Engineer: How does a nanobody grip a helical surface where hydrophobic side chains lie among charged ones? The target is a DUF465 domain-containing protein.

Target sequence: MPDQDQADIRLTLARLRQEHEDYDAAINAMIQTSCDALRIQRMKKKKLAVKDKMTQIEDQVIPDIIA

Starting nanobody: QVQLQESGGGLVQAGGSLRLSCAASGGTLLLRAMAWFRQAPGKAREFAAGIELLDGDTDYEDSVKGRFTISRDNAKNTMYLQMNSLKPEDTAVYYCAAALLSRIPGFSDEKSYSYWGKGTQVTVSS

Computed backbone of the complex, before any changes:
């Protein structure tokens, strides 16, 4: 079912986008409360890993036709 | 639709080593994490080791830490468990499990894993 495969990919991208935003918000809060720098850096690496995966999956999205 | 197949189980003497493999096929692009769980006879299935596929972070149950090493070959979609210094209490059926990107898994929480292999027997004799 090609349409279902695209729906699953798009759903996954939407959830990863939300996760990326959640990491960003968490990092900002950690900075504002002067959280340990090593812990902040580990969180930034996790945010980057999510972004990299989103990019990989975006290559599988079939664009809509633009009239 | 993800299919997991374990291999590498068997009989080994205490103090010996064994390497388990879990080959993943199907929709592997959408996987977040893979893990090994084990179940000894008459006991509940327990987490042994897990790996986050996005960044390579690992976690281990305390009783195997330092003796077991989980790893993955991304090109082959295969996860490995190197088991060293094996003890009779490591005797169990070892299950490969995989979690989807759409879930945020706790490594040790069985409910986080959507796909499971059939298991491979590891028996450690004294």
């Amino acid at each position: 079912m090609p349409d279902q495969d695209q729906a699953d990919i798009r759903l996954t991208l939407a959830r990863l986008r939300q996760e990326h935003e959640d990491y960003d918000a968490a990092i900002n809060a950690m900075i504002q409360t002067s959280c340990d720098a090593l812990r902040i850096q580990r969180m930034k690496k996790k945010k980057l890993a999510v972004k990299d995966k989103m990019t990989q999956i975006e290559d599988q999205v079939i664009p809509d036709i633009i009239a | 639709q993800v299919q997991l197949q374990e291999s590498g189980g068997g009989l080994v003497q205490a103090g010996g080593s064994l390497r388990l493999s879990c080959a993943a096929s199907g929709g592997t692009l959408l996987l977040r994490a893979m893990a090994w769980f084990r179940q000894a006879p008459g006991k509940a299935r327990e987490f042994a080791a897990g790996i986050e596929l996005l960044d390579g972070d690992t976690d281990y149950e305390d009783s195997v830490k330092g003796r077991f090493t989980i790893s993955r070959d991304n090109a082959k979609n295969t996860m490995y468990l190197q088991m060293n210094s094996l003890k009779p209490e490591d005797t169990a059926v070892y299950y490969c499990a995989a979690a989807l990107l759409s879930r945020i898994p706790g490594f040790s929480d069985e409910k986080s894993y959507s796909y499971w292999g059939k298991g491979t027997q590891v028996t450690v004799s004294s």

Analyst: It has to bury nonpolar surface without stranding those charges away from water or a partner. Every structure and binding outcome here is a computed prediction, not a measurement. Numbering runs sequentially along each chain, without an antibody scheme, and all mutations are in the binder.

Engineer: The first round combines L54P in CDR2 with L101I and S102T in CDR3. L54 rests on target V50 and K53, L101 on target T12, L16 and K53, and S102 grazes target R15. Does the modelled complex tighten or loosen?

Analyst: It loosens greatly, and no reliable pose emerges. Proline may distort CDR2, but the three effects cannot be separated.

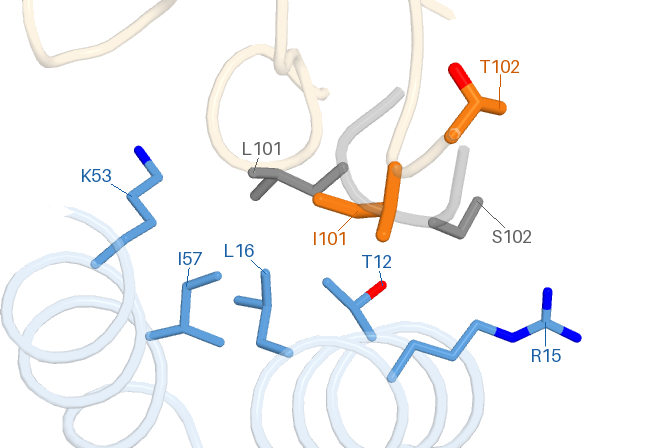
L101I and S102T overlaid on the parent pose near target T12, R15, L16 and K53, with old side chains gray, new ones orange and target residues blue. Throughout, dashed lines are the polar contacts of just the one model drawn; the description keeps to bonds found in a majority of the models.

Engineer: L30S changes a CDR1 leucine that touches target T12. Is it worth pursuing?

Analyst: No, it is predicted to bind worse, and its placement is uncertain. A small, polar serine probably gives up useful hydrophobic contact.

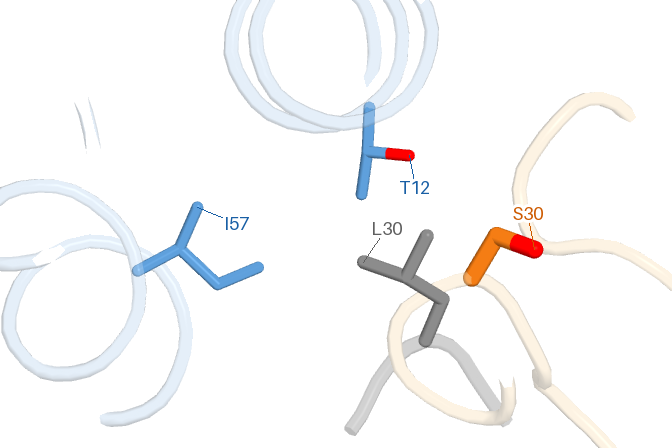
L30S with target T12 and I57.

Engineer: Does S102T alone, at the serine grazing target R15, improve complementarity?

Analyst: Yes, predicted binding improves, and S102T enters the parent sequence, on which the next mutations build. T102 lies against target L11 and T12 and makes a backbone hydrogen bond with target R15. Threonine's extra methyl group likely adds packing while the hydroxyl is retained.

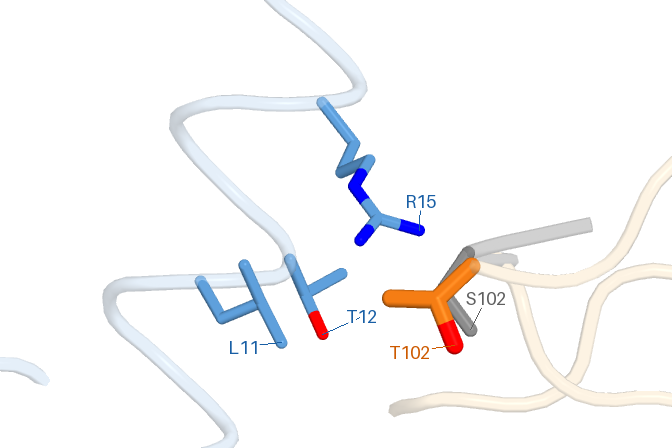
S102T with target L11, T12 and R15.

Engineer: Next come L29G, L54H and D55E. L29, in CDR1, has a backbone hydrogen bond with target K53 and leans on target Q56, I57 and Q60. L54 meets target V50 and K53, and D55 forms a salt bridge with target K46. Better binder or worse?

Analyst: Far worse in the prediction, with no dependable pose. Glycine removes a whole packing side chain and histidine brings polarity to a hydrophobic contact, so either could contribute.

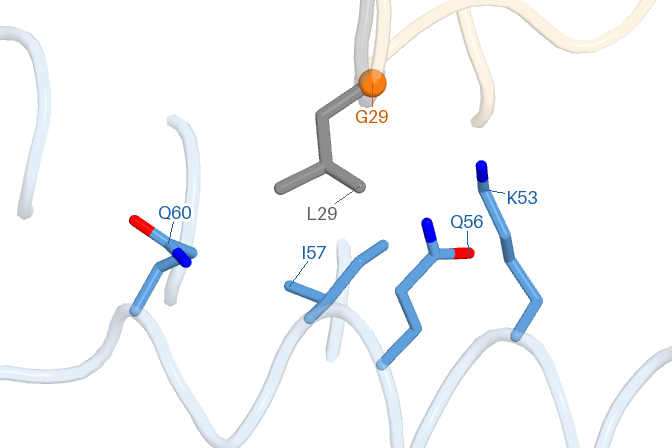
L29G overlaid on the parent pose beside target K53, Q56, I57 and Q60.

Engineer: What about L31N, L54F and D55E? L31, in CDR1, only brushes target K53, while L54 covers target V50 and K53 and D55 pairs with target K46. Tighter or looser?

Analyst: The computed complex is much looser and has no settled geometry. Phenylalanine may be too bulky, or asparagine may unsettle CDR1.

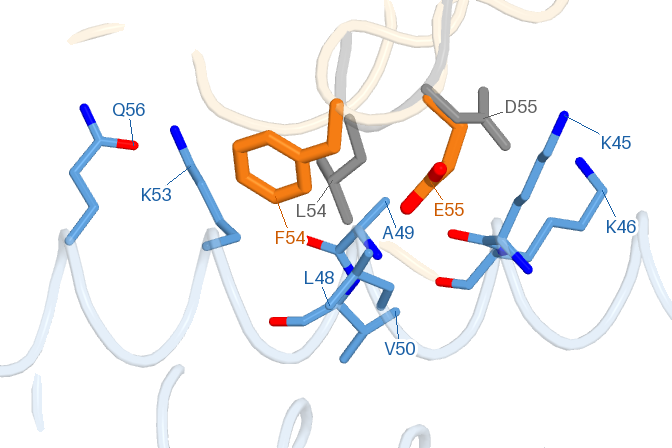
L54F and D55E overlaid on the parent pose near target K46, A49, V50 and K53.

Engineer: L54I, D55I and L101V alter the leucine on target V50 and K53, the aspartate paired with target K46, and the leucine on target T12, L16 and K53. Is this variant worth pursuing?

Analyst: Yes, it is expected to bind better, and all three join the parent sequence. I54 adds target A49 to its contacts, I55 lies along target K46, and V101 touches target T12, R15 and L16. Binder L30 also gains target D8.

Beta-branched side chains may fit these helices more snugly. Lysine has a hydrocarbon stem, so I55 can plausibly cover that part of target K46 while binder D57 pairs with its charge. No single mutation can take the credit.

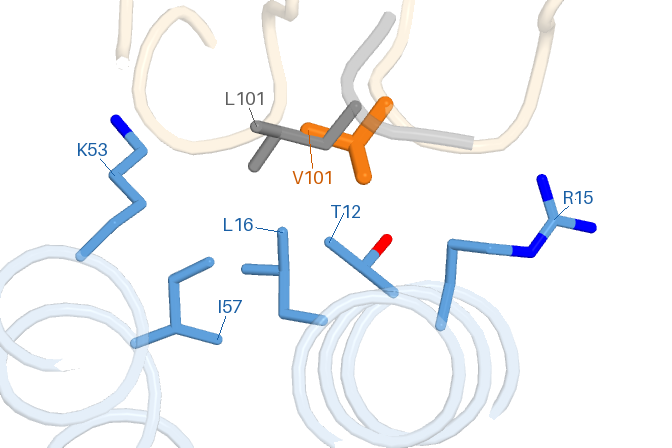
L101V with target T12, R15, L16 and K53.

Engineer: Now take L30G, V101W and I104V. L30 contacts target D8, I9, T12 and I57, V101 meets target T12, R15 and L16, and I104 in CDR3 skims target R15. Does complementarity improve?

Analyst: No, predicted binding worsens sharply, and the contacts are unresolved. Glycine may leave a gap, while tryptophan may crowd the helix.

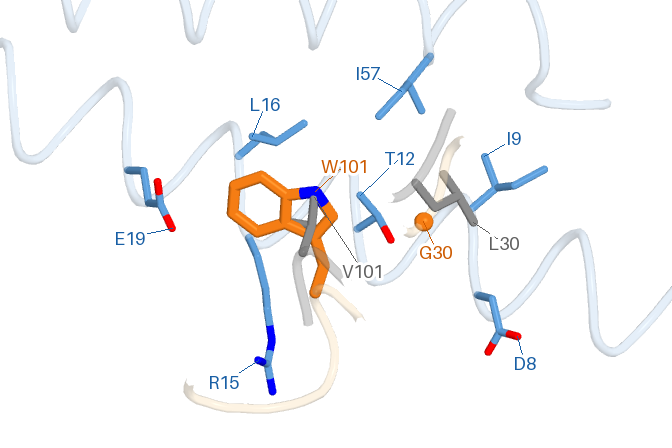
V101W and L30G with target D8, I9, T12, R15, L16 and I57.

Engineer: This round has L29R, R32N and I55L. L29 engages target K53, Q56, I57 and Q60, R32 in CDR1 forms a salt bridge with target E19, and I55 touches target K46. Does that make a better or worse binder?

Analyst: A much worse one, as modelled, with no trustworthy placement. Losing the salt bridge and putting charge into a packing position are both plausible causes.

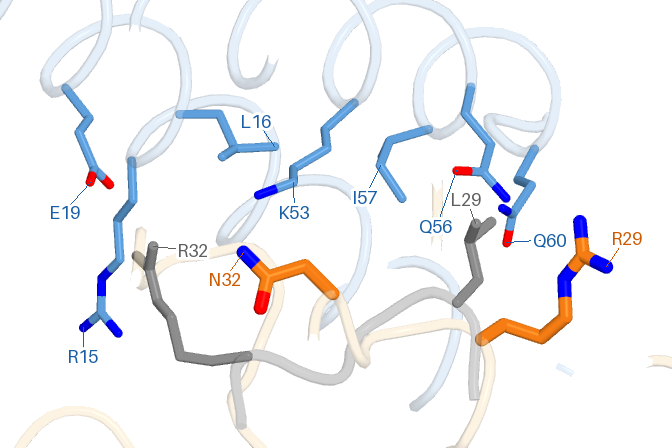
L29R and R32N with target E19, K53, Q56, I57 and Q60.

Engineer: Consider G27Y, I54M and D57E. G27 in CDR1 has no stable target contact, I54 sits on target A49, V50 and K53, and D57 in CDR2 pairs with target K46. Does the complex tighten?

Analyst: It loosens greatly in the model. Y27 reaches target M1 and I9 and E57 keeps the salt bridge, but M54 retains only target K53. The lost packing may outweigh the additions, though these mutations are not isolated.

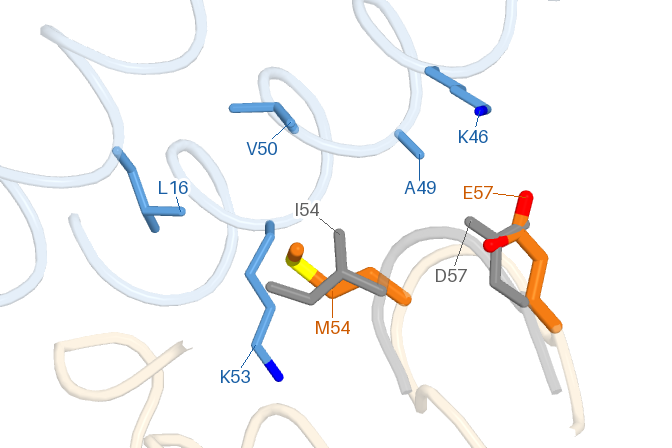
I54M and D57E with target K46, A49, V50 and K53.

Engineer: V101L, I104V and G106S all fall in CDR3. V101 contacts target T12, R15 and L16, I104 brushes target R15, and G106 has no regular target partner. Is this one to pursue?

Analyst: No, its computed binding is worse. L101 touches only target T12, neither V104 nor S106 holds a contact, and binder T102 loses target L11. The loop may sit less well, perhaps because of the longer leucine.

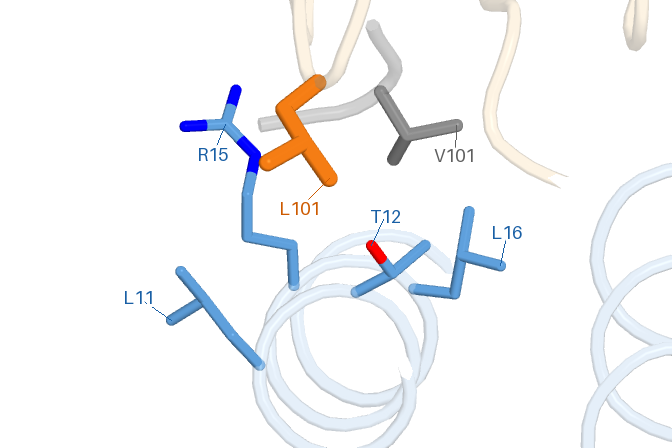
V101L with target L11, T12, R15 and L16.

Engineer: Does I55L, at the residue lying along target K46, improve the fit?

Analyst: No, predicted binding is about the same, so the parent sequence keeps I55. L55 also rests on target K46, suggesting that this contact accepts either branching pattern.

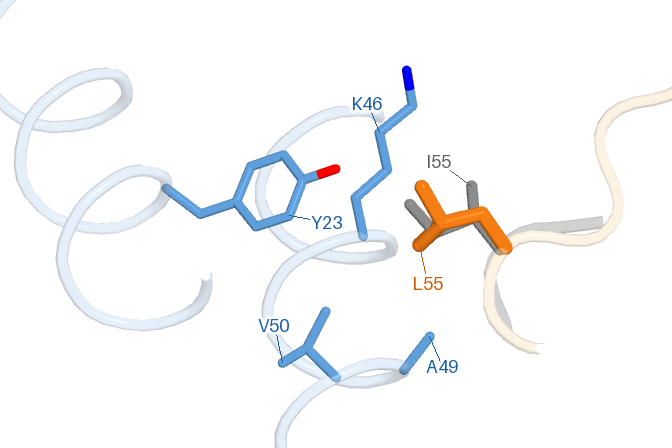
I55L with target Y23, K46, A49 and V50.

Engineer: I54R replaces the isoleucine on target A49, V50 and K53. Better or worse?

Analyst: Far worse by prediction, without a credible pose. Arginine probably puts too much length and a positive charge on a nonpolar patch bordered by lysine.

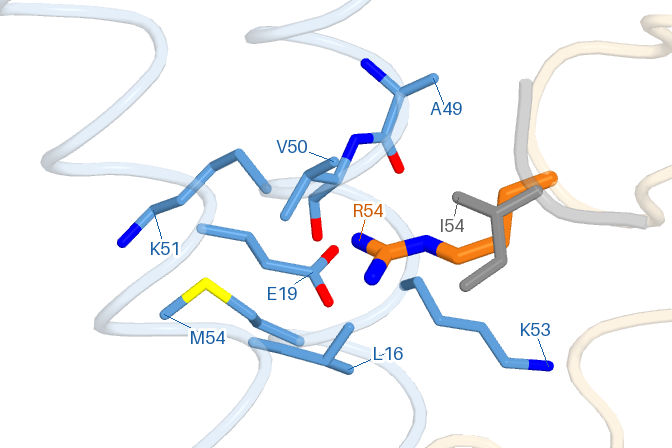
I54R overlaid on the parent pose near target A49, V50 and K53.

Engineer: E52D in CDR2 comes with F107P and S108R in CDR3. None of the old residues touches the target consistently. Does the complex tighten or loosen?

Analyst: The modelled complex tightens, and all three pass into the parent sequence. The new residues make no lasting target contact either, so contacts do not explain the gain. An effect on loop shape is possible.

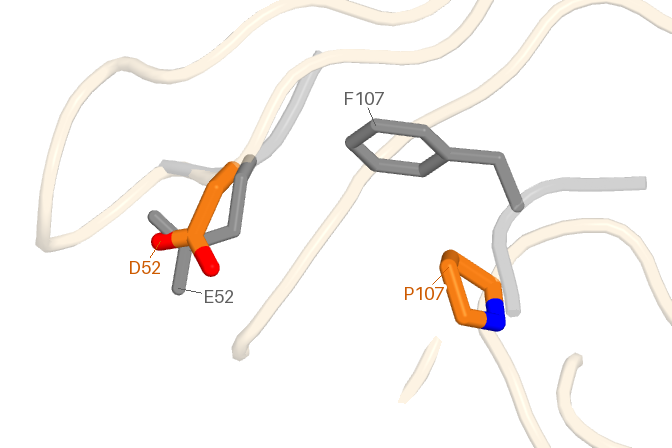
E52D and F107P, with no target residue near enough to draw.

Engineer: Next are L30K, R32K and I54S. L30 meets target D8, I9, T12 and I57, R32 pairs with target E19, and I54 covers target A49, V50 and K53. Worth pursuing?

Analyst: No, it is expected to bind far worse, and its pose is undetermined. Two hydrophobic contacts turn polar, and lysine may not reproduce arginine's salt bridge geometry.

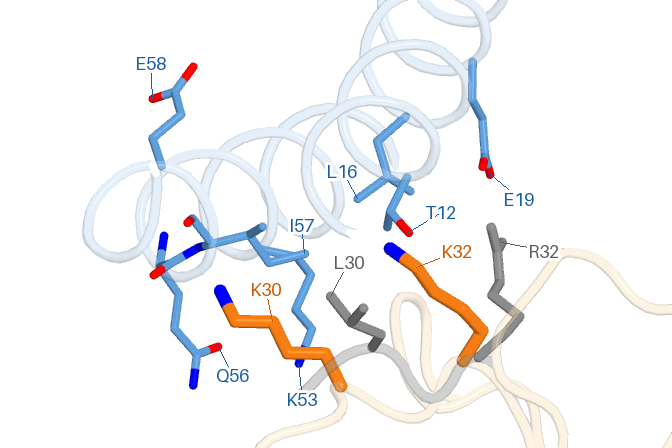
L30K and R32K overlaid on the parent pose near target T12, E19 and I57.

Engineer: R32I changes only the partner of target E19. Does complementarity improve?

Analyst: No, computed binding worsens greatly. I32 holds no target contact, and CDR3 contacts shift. Binder V101 trades target L16 for L11 and gains a backbone hydrogen bond with target R15. Binder T102 loses target L11, and binder R103 comes close to the like charge of target R15. The salt bridge likely helps keep the interface aligned.

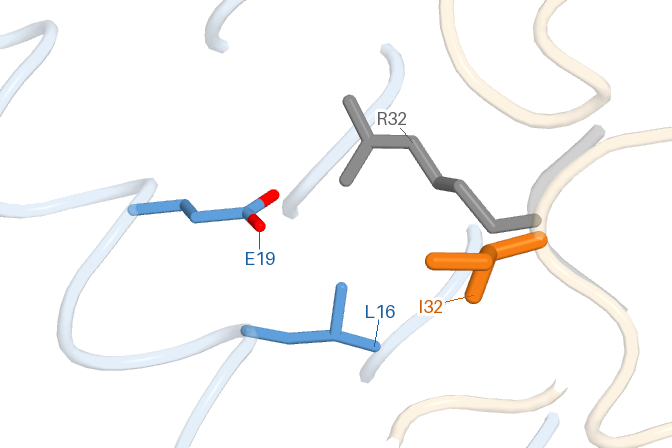
R32I with target L16 and E19.

Engineer: Does I54F, at the contact with target A49, V50 and K53, give a better or worse binder?

Analyst: A far worse one in the model. F54 touches target L16 and K53 but leaves target A49 and V50, and binder L29 loses its backbone hydrogen bond with target K53. The ring seems too large, so hydrophobicity alone appears insufficient.

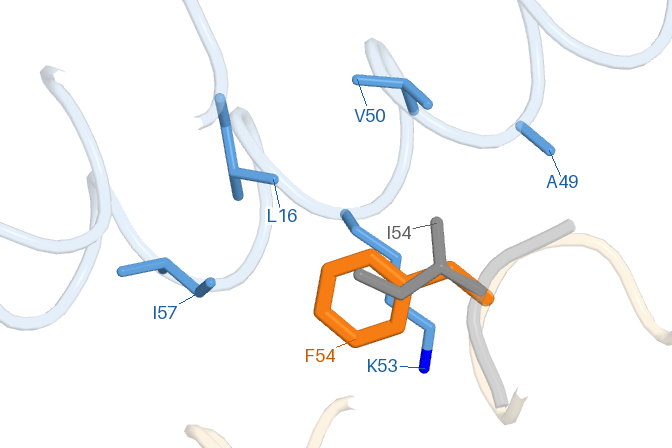
I54F with target L16, A49, V50 and K53.

Engineer: Take R32F, D57N and T102Q. R32 and D57 pair with target E19 and K46 respectively, while T102 engages target L11, T12 and R15. Tighter or looser?

Analyst: Much looser, as predicted, with no reliable arrangement. Neither salt bridge is chemically possible now, and glutamine may be too long for threonine's place.

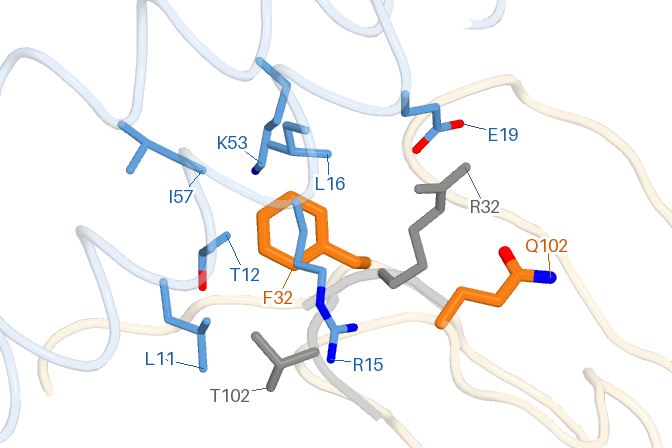
R32F and T102Q overlaid on the parent pose near target L11, T12, R15 and E19.

Engineer: Another round joins R32F with I54V and D57E. R32 pairs with target E19, I54 rests on target A49, V50 and K53, and D57 pairs with target K46. Does it merit pursuit?

Analyst: No, predicted binding is far worse, and the pose is unclear. Losing R32 is a likely cause given R32I, so this says little about the two conservative mutations.

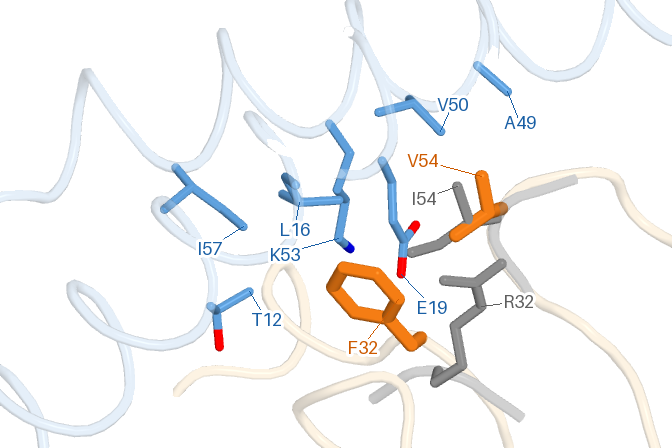
I54V and R32F with target E19, A49, V50 and K53.

Engineer: L31K replaces a leucine that only grazes target K53. Does the fit improve?

Analyst: No, modelled binding worsens sharply. K31 finds no stable target partner. Binder L29 loses its hydrogen bond with target K53 and its packing against target Q56 and I57, meeting target D8 instead, while binder L30 gains target K53. L31 probably supports the shape of CDR1 that positions its neighbours.

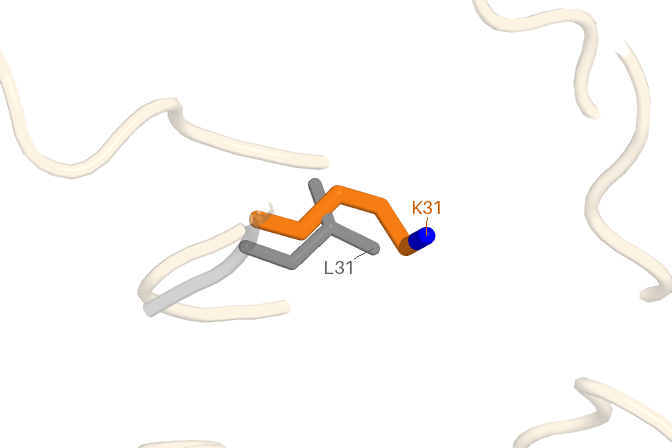
L31K, with no target residue near enough to draw.

Engineer: Which design comes out best overall?

Analyst: The one carrying E52D, L54I, D55I, L101V, S102T, F107P and S108R. It is predicted to bind far better than the start, with a confidently modelled interface.

Its sequence: QVQLQESGGGLVQAGGSLRLSCAASGGTLLLRAMAWFRQAPGKAREFAAGIDLIIGDTDYEDSVKGRFTISRDNAKNTMYLQMNSLKPEDTAVYYCAAALVTRIPGPRDEKSYSYWGKGTQVTVSS

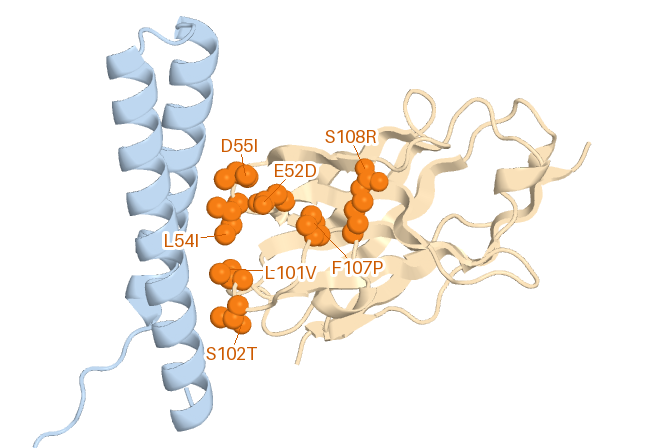
The whole final complex, with the target pale blue, the binder pale orange and side chains that differ from the start as orange spheres.

Engineer: What does this target want from a binder?

Analyst: The predictions favor aliphatic packing flanked by salt bridges. In CDR1, they favor L29 against target Q56, I57 and Q60, with its backbone hydrogen bond to target K53, and L30 against target D8, I9, T12 and I57. L31 appears to support them, and R32 supplies the positive partner for target E19.

In CDR2, isoleucine is the favored residue at 54, over target A49, V50 and K53. Either isoleucine or leucine serves at 55, lying on target K46 while the acidic D57 pairs with it. In CDR3, the favored side chains are small and beta-branched: V101 on target T12 and L16, and T102 on target L11, T12 and R15. Binder D52, P107 and R108 are favored as a group, for reasons the contacts do not reveal.

The clearest things to avoid, judging by single mutations in the model, are serine at 30, lysine at 31, loss of the charge at 32, and arginine or phenylalanine at 54.